# Substitutions in a nanobody directed at an XRE family regulator

The target was an XRE family transcriptional regulator from Pseudomonadota, possibly a single domain of the protein. Its modelled binding site combined helical surface with neighbouring loops.

Target sequence: MSPVSELQQCPQGNPSARSLLAKNLIRLRKGKKWSQEDLALECGLHRTFVAHVERQARNISIDNIERLATAFGVPVHVLLTPQGNRTVTS

Starting nanobody: EVKLVESGGGLVQPGGSLRLSCAASGFISRDDAMGWYRQTPGKQRDLVADIDYNGRPYYGDSVKGRFTISRDNTKNTVYLQMNSLKPEDTAVYYCARADLRDDYGLLYWGQGTQVTVSS

Backbone model:
């Protein structure tokens, strides 16, 4: 457990949950060389729903987040974990 | 509960045409998207075409220019006109729907209709 300040003079603050989800979906999907259609089929979701989530244009239930995580074989929290915007303490 | 009933499958020669229909019974919201998917044995289902309530179509690359999707909202029916059919179009074709306002975004499937293209 790292008891460090998550805030320093970061320019923009923390990314939204929609932004984190969208960025992680795009990153993981491209890692599998999947189109949005491929991901949607893997989850049993409509392609337009996946496209809306990646454009941050849609509320999403926790059950649908779980379906997406299962398609990638990762825990749900991975979809909400920042990858390039972490606070660094030294 | 919405039920989906497909019809129009069958055997056809290469270069021929078929028209698939899918009637939805029960309530259909104005945020419904309906479409057609296909599956050959041992493979995953592939998107063929879908269409939103306002009639905006989307096509998979392998069928673009040969297939036309349309819907009649007064009959809650979606159609797939399949022209210039090829042996690789042989598959079970499934009607599917989703309510795009639904928090689940889930696809619901018909039982499928066989299309066979053989010389």
């Amino acid at each position: 457990m790292s008891p460090v300040s998550e805030l320093q003079q970061c320019p923009q603050g923390n990314p939204s949950a929609r932004s984190l989800l969208a960025k992680n979906l795009i990153r993981l999907r491209k890692g599998k060389k999947w189109s949005q259609e491929d991901l949607a089929l893997e989850c049993g979701l409509h392609r337009t729903f996946v496209a809306h989530v990646e454009r941050q244009a849609r509320n999403i239930s926790i059950d649908n987040i779980e379906r997406l995580a299962t398609a990638f074989g990762v825990p749900v929290h991975v979809l909400l974990t920042p990858q390039g915007n972490r606070t660094v303490t030294s | 509960e919405v039920k989906l009933v497909e019809s129009g499958g069958g055997l056809v020669q290469p270069g021929g045409s078929l028209r698939l229909s899918c009637a939805a019974s029960g309530f259909i919201s104005r945020d419904d998207a309906m479409g057609w998917y296909r599956q050959t044995p041992g493979k995953q289902r592939d998107l063929v075409a879908d269409i939103d309530y306002n009639g905006r179509p989307y096509y998979g690359d392998s069928v673009k220019g040969r297939f036309t999707i349309s819907r009649d909202n007064t009959k809650n029916t979606v159609y797939l006109q399949m022209n210039s059919l090829k042996p690789e179009d042989t598959a079970v074709y499934y009607c599917a729907r989703a309510d795009l306002r639904d928090d689940y975004g889930l696809l619901y499937w018909g039982q499928g209709t066989q299309v066979t293209v053989s010389s």

All structures and outcomes were computed, and none was measured in an experiment. Numbering is sequential along each chain and follows no antibody scheme. Residues belong to the nanobody unless labelled as the target's.

In the starting model, A33 in CDR1 and A98, L100 and L107 in CDR3 surrounded target H46, while the CDR3 backbone hydrogen-bonded to target G44, H46, R58 and N64. In CDR2, D50 formed a salt bridge with target R47. Each variant was built from and compared with the best design to that point, called the working design.

## D103->T + G105->K

In CDR3, D103 lay against target S61 and made a backbone hydrogen bond to target N64, while G105 paired backbone to backbone with target H46. The variant was a weaker predicted binder and was set aside. It could not be placed reliably on the target. Lysine may have crowded the close backbone pairing, although neither substitution was tested alone.

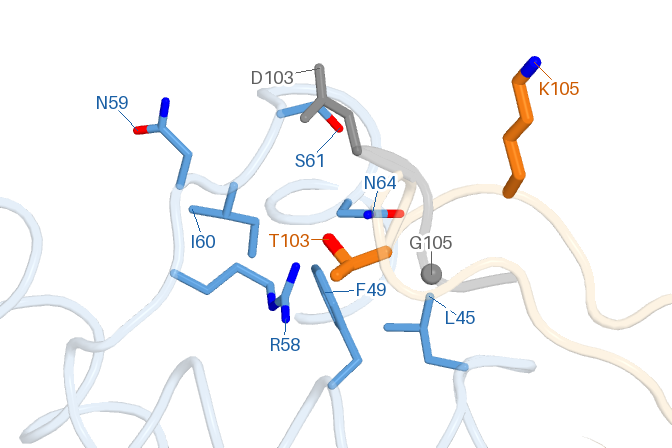
D103->T + G105->K overlaid on the earlier pose near target L45, S61 and N64, with old side chains gray, new ones orange and target residues blue. Throughout, dashed lines are the polar contacts of just the one model drawn; only those that persist from model to model count as bonds in the text.

## A33->T + L100->S

Both original residues touched target H46, and L100 also met target T48 and bonded through its backbone to target R58. With this pair in place, predicted binding fell. No dependable complex emerged. Serine offers much less nonpolar surface than leucine, a plausible cost that could not be separated from the effect of threonine.

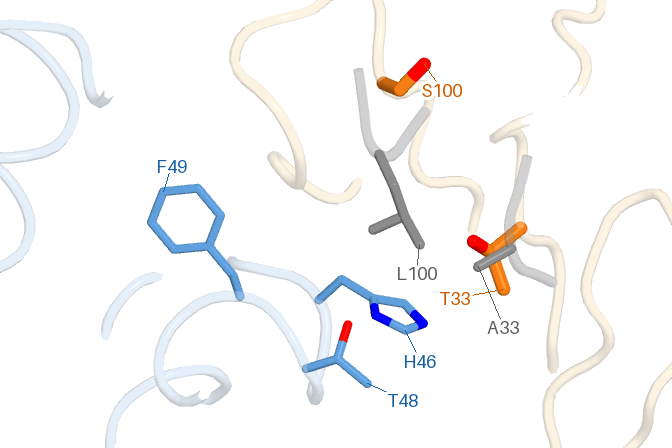
A33->T + L100->S beside target H46, T48 and F49.

## D103->K + Y104->K

D103 contacted target S61 and N64, whereas Y104 only grazed the latter. For this variant, the computed strength of binding grew, and it became the working design. K103 rested against target N59 and paired with its backbone, K104 took over the backbone bond to target N64, and D102 gained a hydrogen bond to the backbone of target N59. The new bonds all involved main-chain atoms, which suggested a better-seated loop.

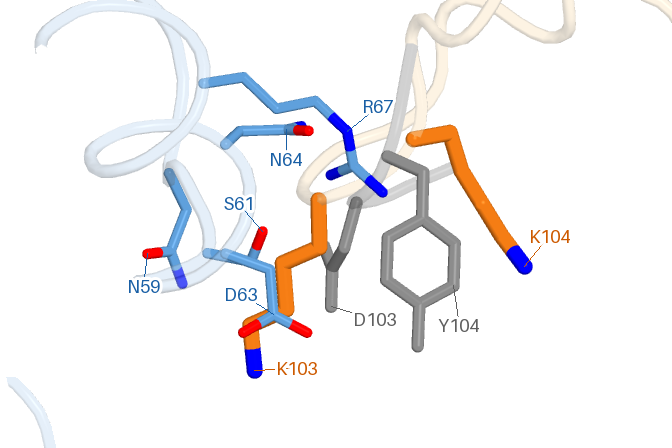
D103->K + Y104->K near target N59, S61, D63 and N64.

## K104->I + L106->F

K104 bonded through its backbone to target N64, and L106, further along CDR3, lay against target L45 and R67. Modelled engagement of the target waned. I104 kept the backbone bond, but F106 lost target L45, and D102 lost its contacts with target N59 and a salt bridge to target R58. Either the branched isoleucine or the larger ring may have displaced the loop.

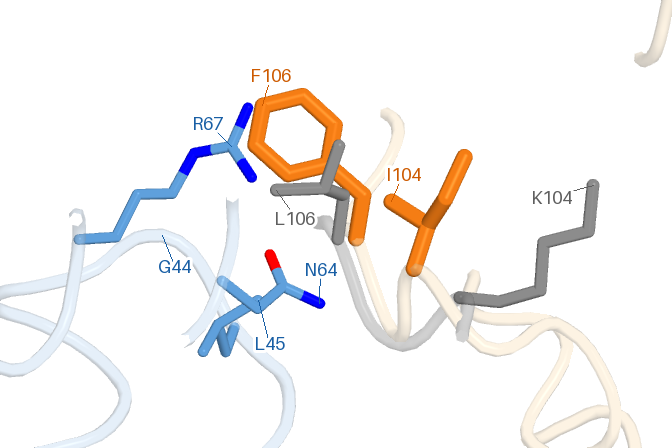
K104->I + L106->F with target L45, N64 and R67.

## K103->A

K103 had supplied packing and a backbone pairing at target N59. The predicted interaction suffered when it was shortened to alanine. A103 instead contacted target I60, S61 and N64, and the salt bridge from D102 to target R58 disappeared. The long side chain probably favored a more productive loop position.

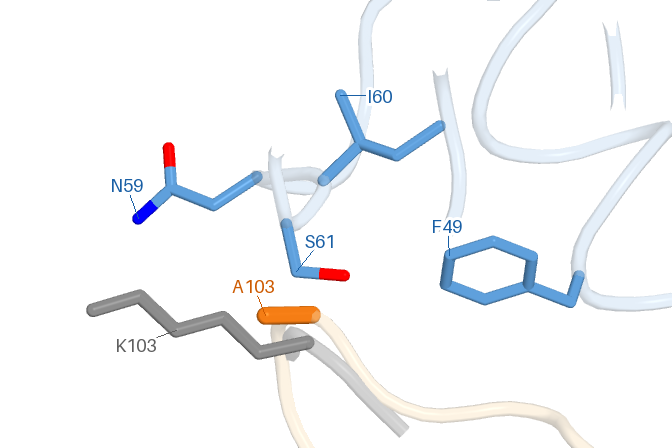
K103->A near target N59, I60 and S61.

## A33->I + D102->R

A33 touched target H46, while D102 in CDR3 formed a salt bridge with target R58 and a hydrogen bond with target N59. Predicted binding with this pair improved, and both substitutions were carried forward. I33 stayed against target H46, and framework residues L47 and W109 gained contacts with target R47 and L41, respectively. R102 had no stable partner, and K103 released target N59. Better packing may have outweighed the lost polar bonds, but neither substitution could be credited alone.

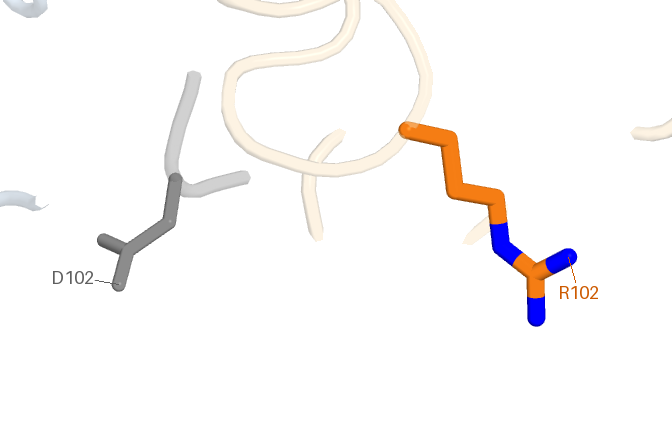
D102->R with the old binder overlaid on the new pose and no target residue near enough to draw.

## R101->S

R101 in CDR3 made only glancing contact with target R58. The serine variant was predicted to be a far weaker binder than the working design. S101 remained just as peripheral, and I33 gained a contact with target T48. These contacts did not explain the large loss.

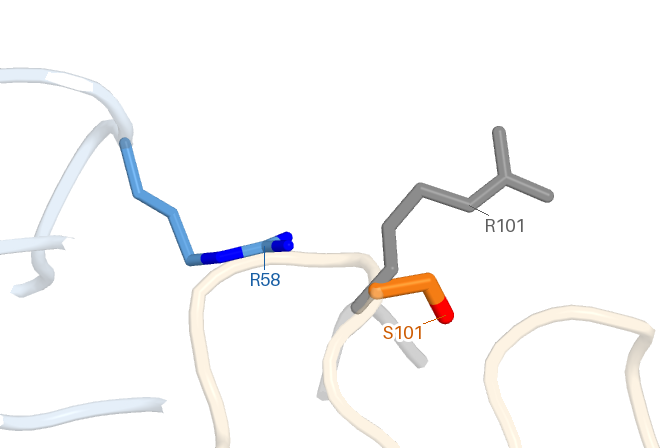
R101->S beside target R58.

## G105->V + L107->F

G105 and L107 paired with the backbones of target H46 and G44, respectively, and L107 lay across target G44, L45 and H46. With valine and phenylalanine in place, computed binding fell sharply. The binding orientation was left uncertain. Added bulk at either position could have held the two backbones too far apart to bond.

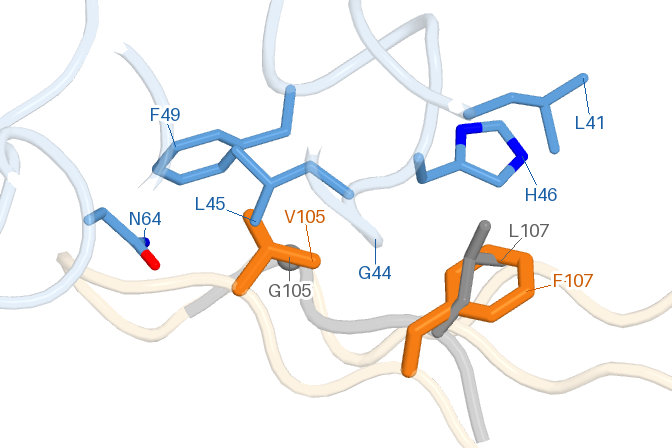
G105->V + L107->F overlaid on the earlier pose near target G44, L45 and H46.

## A98->L

The methyl group of A98, near the start of CDR3, sat against target H46. For the leucine variant, the expected strength of binding shrank greatly. No reliable pose was obtained. Because this was a single substitution, it suggested that the space beside the histidine was too tight for leucine.

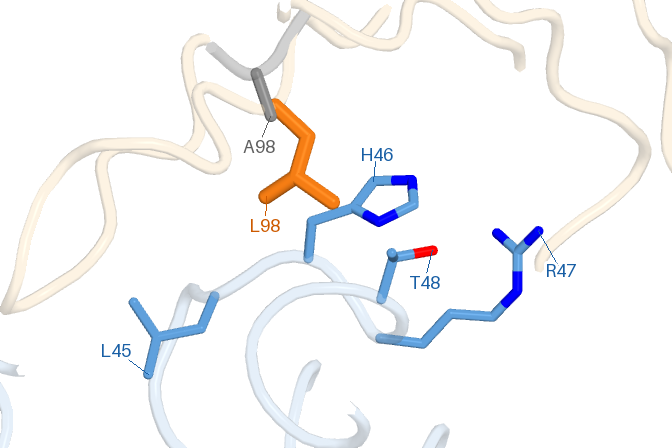
A98->L overlaid on the earlier pose near target H46, R47 and T48.

## I33->R + Y58->N

I33 contacted target H46, and Y58 in CDR2 lay against target R47. Predicted engagement by this variant waned markedly. The complex could not be modelled with confidence. Arginine would bring positive charge toward an already basic patch, and asparagine would remove the aromatic surface beside target R47, so either could have contributed.

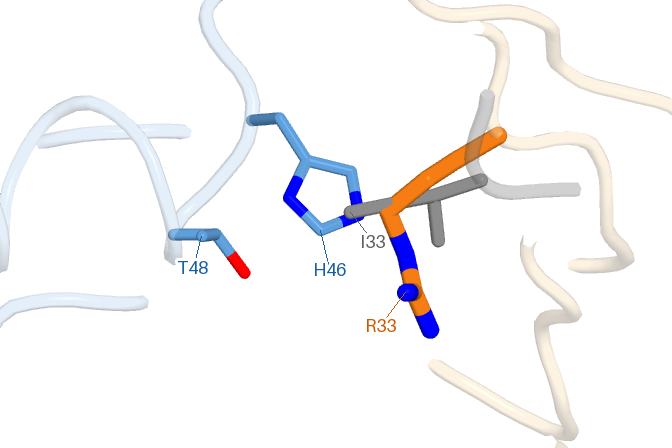
I33->R beside target H46 and T48.

## D50->N + A98->N

D50 hydrogen-bonded to target H46 and formed the salt bridge with target R47, while A98 touched the same histidine. The modelled interaction suffered severely. No trustworthy arrangement was found. An amide cannot supply the charge for a salt bridge, and asparagine at 98 may have been too large, as leucine appeared to be.

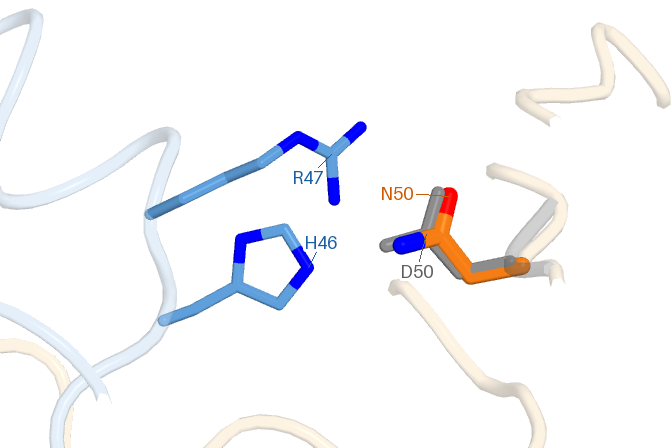
D50->N overlaid on the earlier pose beside target H46 and R47.

## R101->D

R101 still only brushed target R58. Computed binding with aspartate improved, and the substitution entered the working design. D101 itself hardly touched that arginine, but D31 in CDR1 gained a salt bridge to it. A more negative local surface probably suited target R58. Removing the positive charge seemed insufficient by itself, given the poor result with serine.

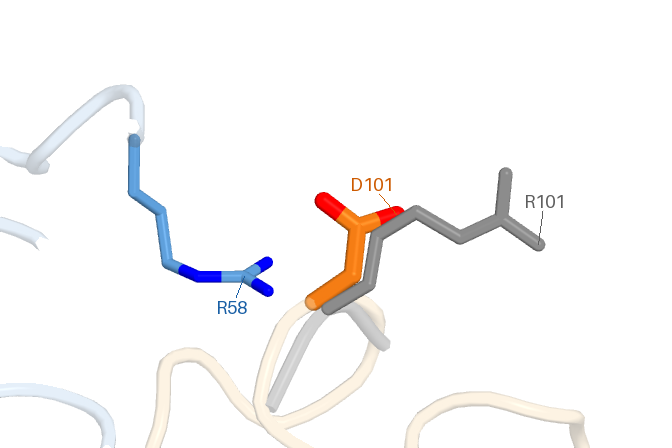
R101->D beside target R58.

## D50->G

The carboxylate of D50 linked target H46 and R47. The glycine variant was a weaker binder in the prediction. G50 made no lasting contact, although framework Y37 gained a hydrogen bond to target E37 and Y58 gained one to target H46. These neutral donors apparently did not make up for the lost charge pair.

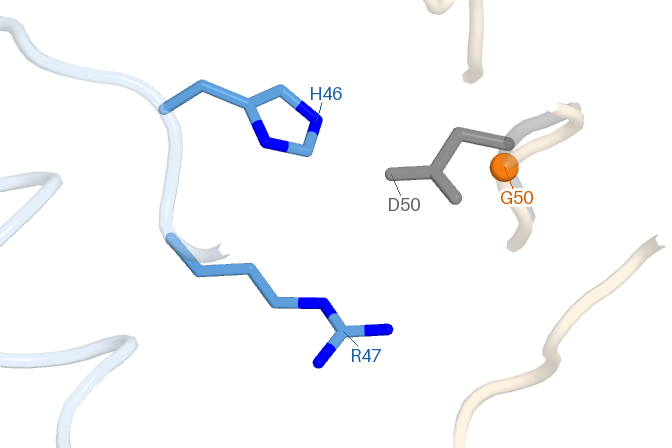
D50->G beside target H46 and R47.

## L106->F + L107->A

L106 touched target L45 and R67, and L107 covered the target loop from G44 to H46. With both replaced, predicted binding fell steeply. The variant had no well-defined pose. Alanine would strip nonpolar cover from that loop, and F106 had already appeared in a weaker predicted binder, but neither effect was isolated.

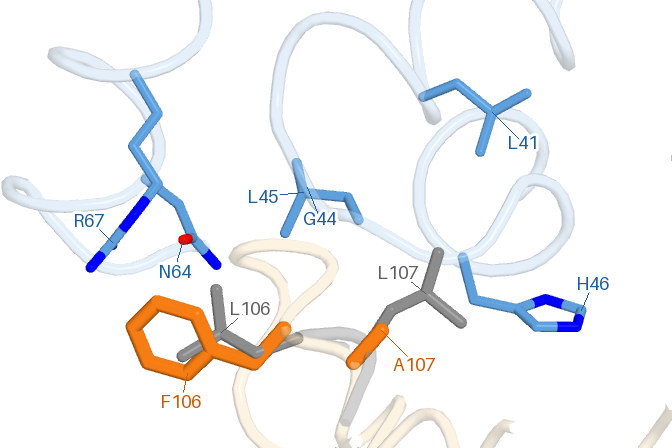
L106->F + L107->A overlaid on the earlier pose near target G44, L45, H46 and R67.

## D50->E + L100->Y

D50 engaged target H46 and R47, while L100 lay against target T48 and F49 and made a backbone bond to target R58. The computed strength of binding shrank greatly for this variant. E50 kept both polar interactions. Y100 reached target F49, H52 and R58 but lost target T48 and the backbone bond. The D31 salt bridge also disappeared, as did the contacts of I33 with target H46 and L106 with target L45. The larger side chains may together have pushed the interface out of register.

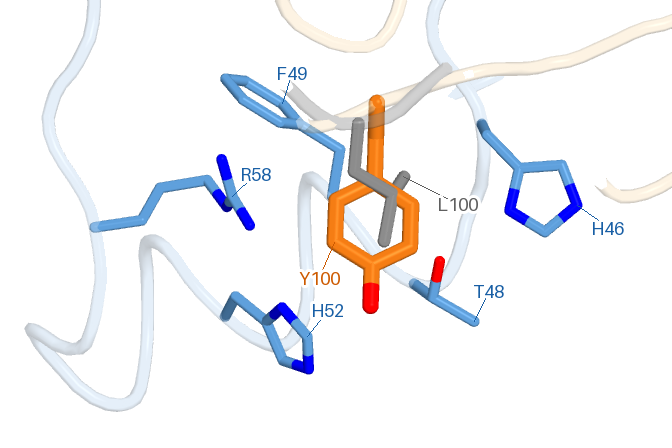
L100->Y among target T48, F49, H52 and R58.

## L106->H

L106 rested on target L45 and R67. Predicted engagement by the histidine variant persisted almost unchanged, and the working design kept leucine. H106 preserved both contacts and added a hydrogen bond to target N64. The cost of partly burying a polar ring may have offset the new bond.

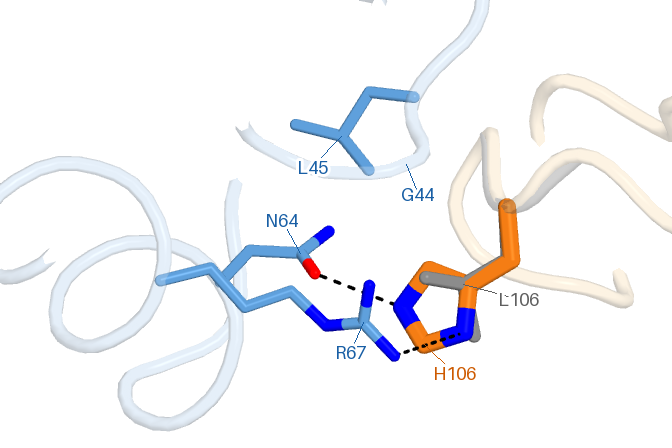
L106->H with target L45, N64 and R67.

## K104->Y

K104 touched target S61 and made a backbone bond to target N64. The modelled interaction suffered when the starting tyrosine was restored. Y104 kept the bond but lost the contact with target S61. This isolated a preference for lysine over tyrosine, possibly reflecting its flexibility or charge.

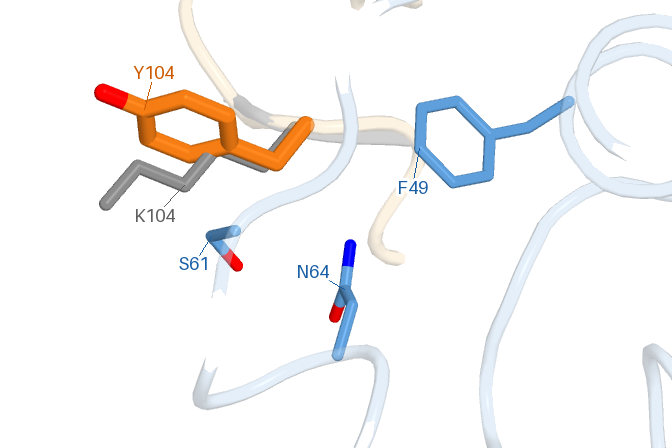
K104->Y near target F49, S61 and N64.

## L106->D + L107->N

Both leucines lay against target L45, with L106 also reaching target R67 and L107 covering target G44 and H46. Predicted binding with this pair worsened greatly. The model found no reliable placement for the variant. Two short polar side chains probably covered this largely nonpolar patch poorly, even with target R67 near the aspartate, but their separate effects remained unknown.

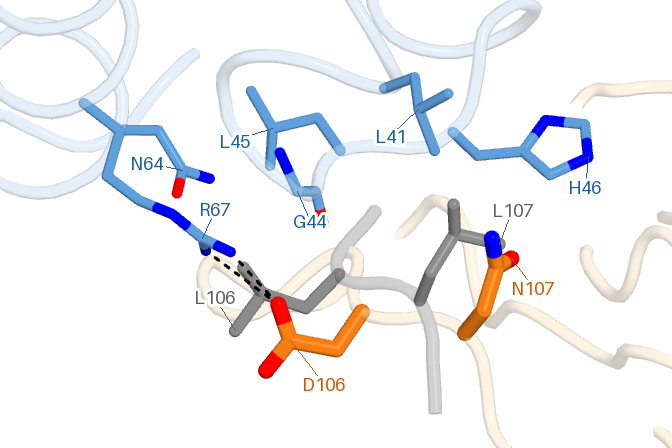
L106->D + L107->N overlaid on the earlier pose near target G44, L45, H46 and R67.

## D101->R + K104->Y

D101 lay at the edge of target R58, and K104 contacted target S61 and N64. With both starting residues restored, the variant was a weaker predicted binder than the working design. Y104 kept the backbone bond and this time spread over target F49, N59, I60 and S61. However, D31 and L100 lost their bonds to target R58, and L106 left target L45. Broader aromatic packing apparently did not compensate for these losses.

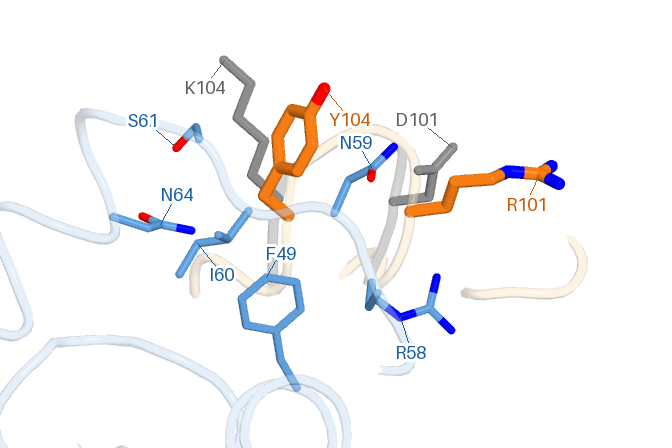
D101->R + K104->Y near target F49, R58, N59, I60, S61 and N64.

## A33->I + R101->D + D102->R + D103->K + Y104->K

The best design overall combined these retained substitutions. It was predicted to bind far better than the starting nanobody, and its interface was modelled with confidence.

Final nanobody: EVKLVESGGGLVQPGGSLRLSCAASGFISRDDIMGWYRQTPGKQRDLVADIDYNGRPYYGDSVKGRFTISRDNTKNTVYLQMNSLKPEDTAVYYCARADLDRKKGLLYWGQGTQVTVSS

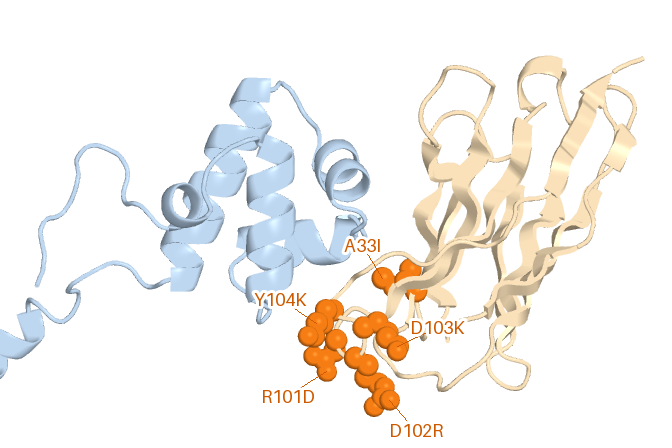
The whole final complex, with the target pale blue, the nanobody pale orange and the side chains that differ from the start as orange spheres.

The predictions favored a close fit around the target segment from G44 to F49. Nonpolar I33, small A98 and aliphatic L107 enclosed target H46, while G105 and L107 paired with the target backbone and L100 covered target T48 and F49. Position 106, against target L45 and R67, accepted leucine or histidine about equally. Framework Y37 and W109 added aromatic cover for target L41.

Around this core, the predictions favored acidic side chains near two target arginines. D50 paired with target R47, flanked by L47 and Y58, and D31 paired with target R58 when position 101 was also aspartate. Lysine was preferred to alanine at 103 and to tyrosine at 104. R102 entered only alongside I33 and had no lasting contact, so its own value remained unresolved.

The clearest choices to avoid, according to the predictions, were bulk at 98, loss of the carboxylate at 50 and serine at 101. Paired substitutions also argued, less directly, against replacing G105, L100 or L107, placing arginine at 33, or removing the ring at 58.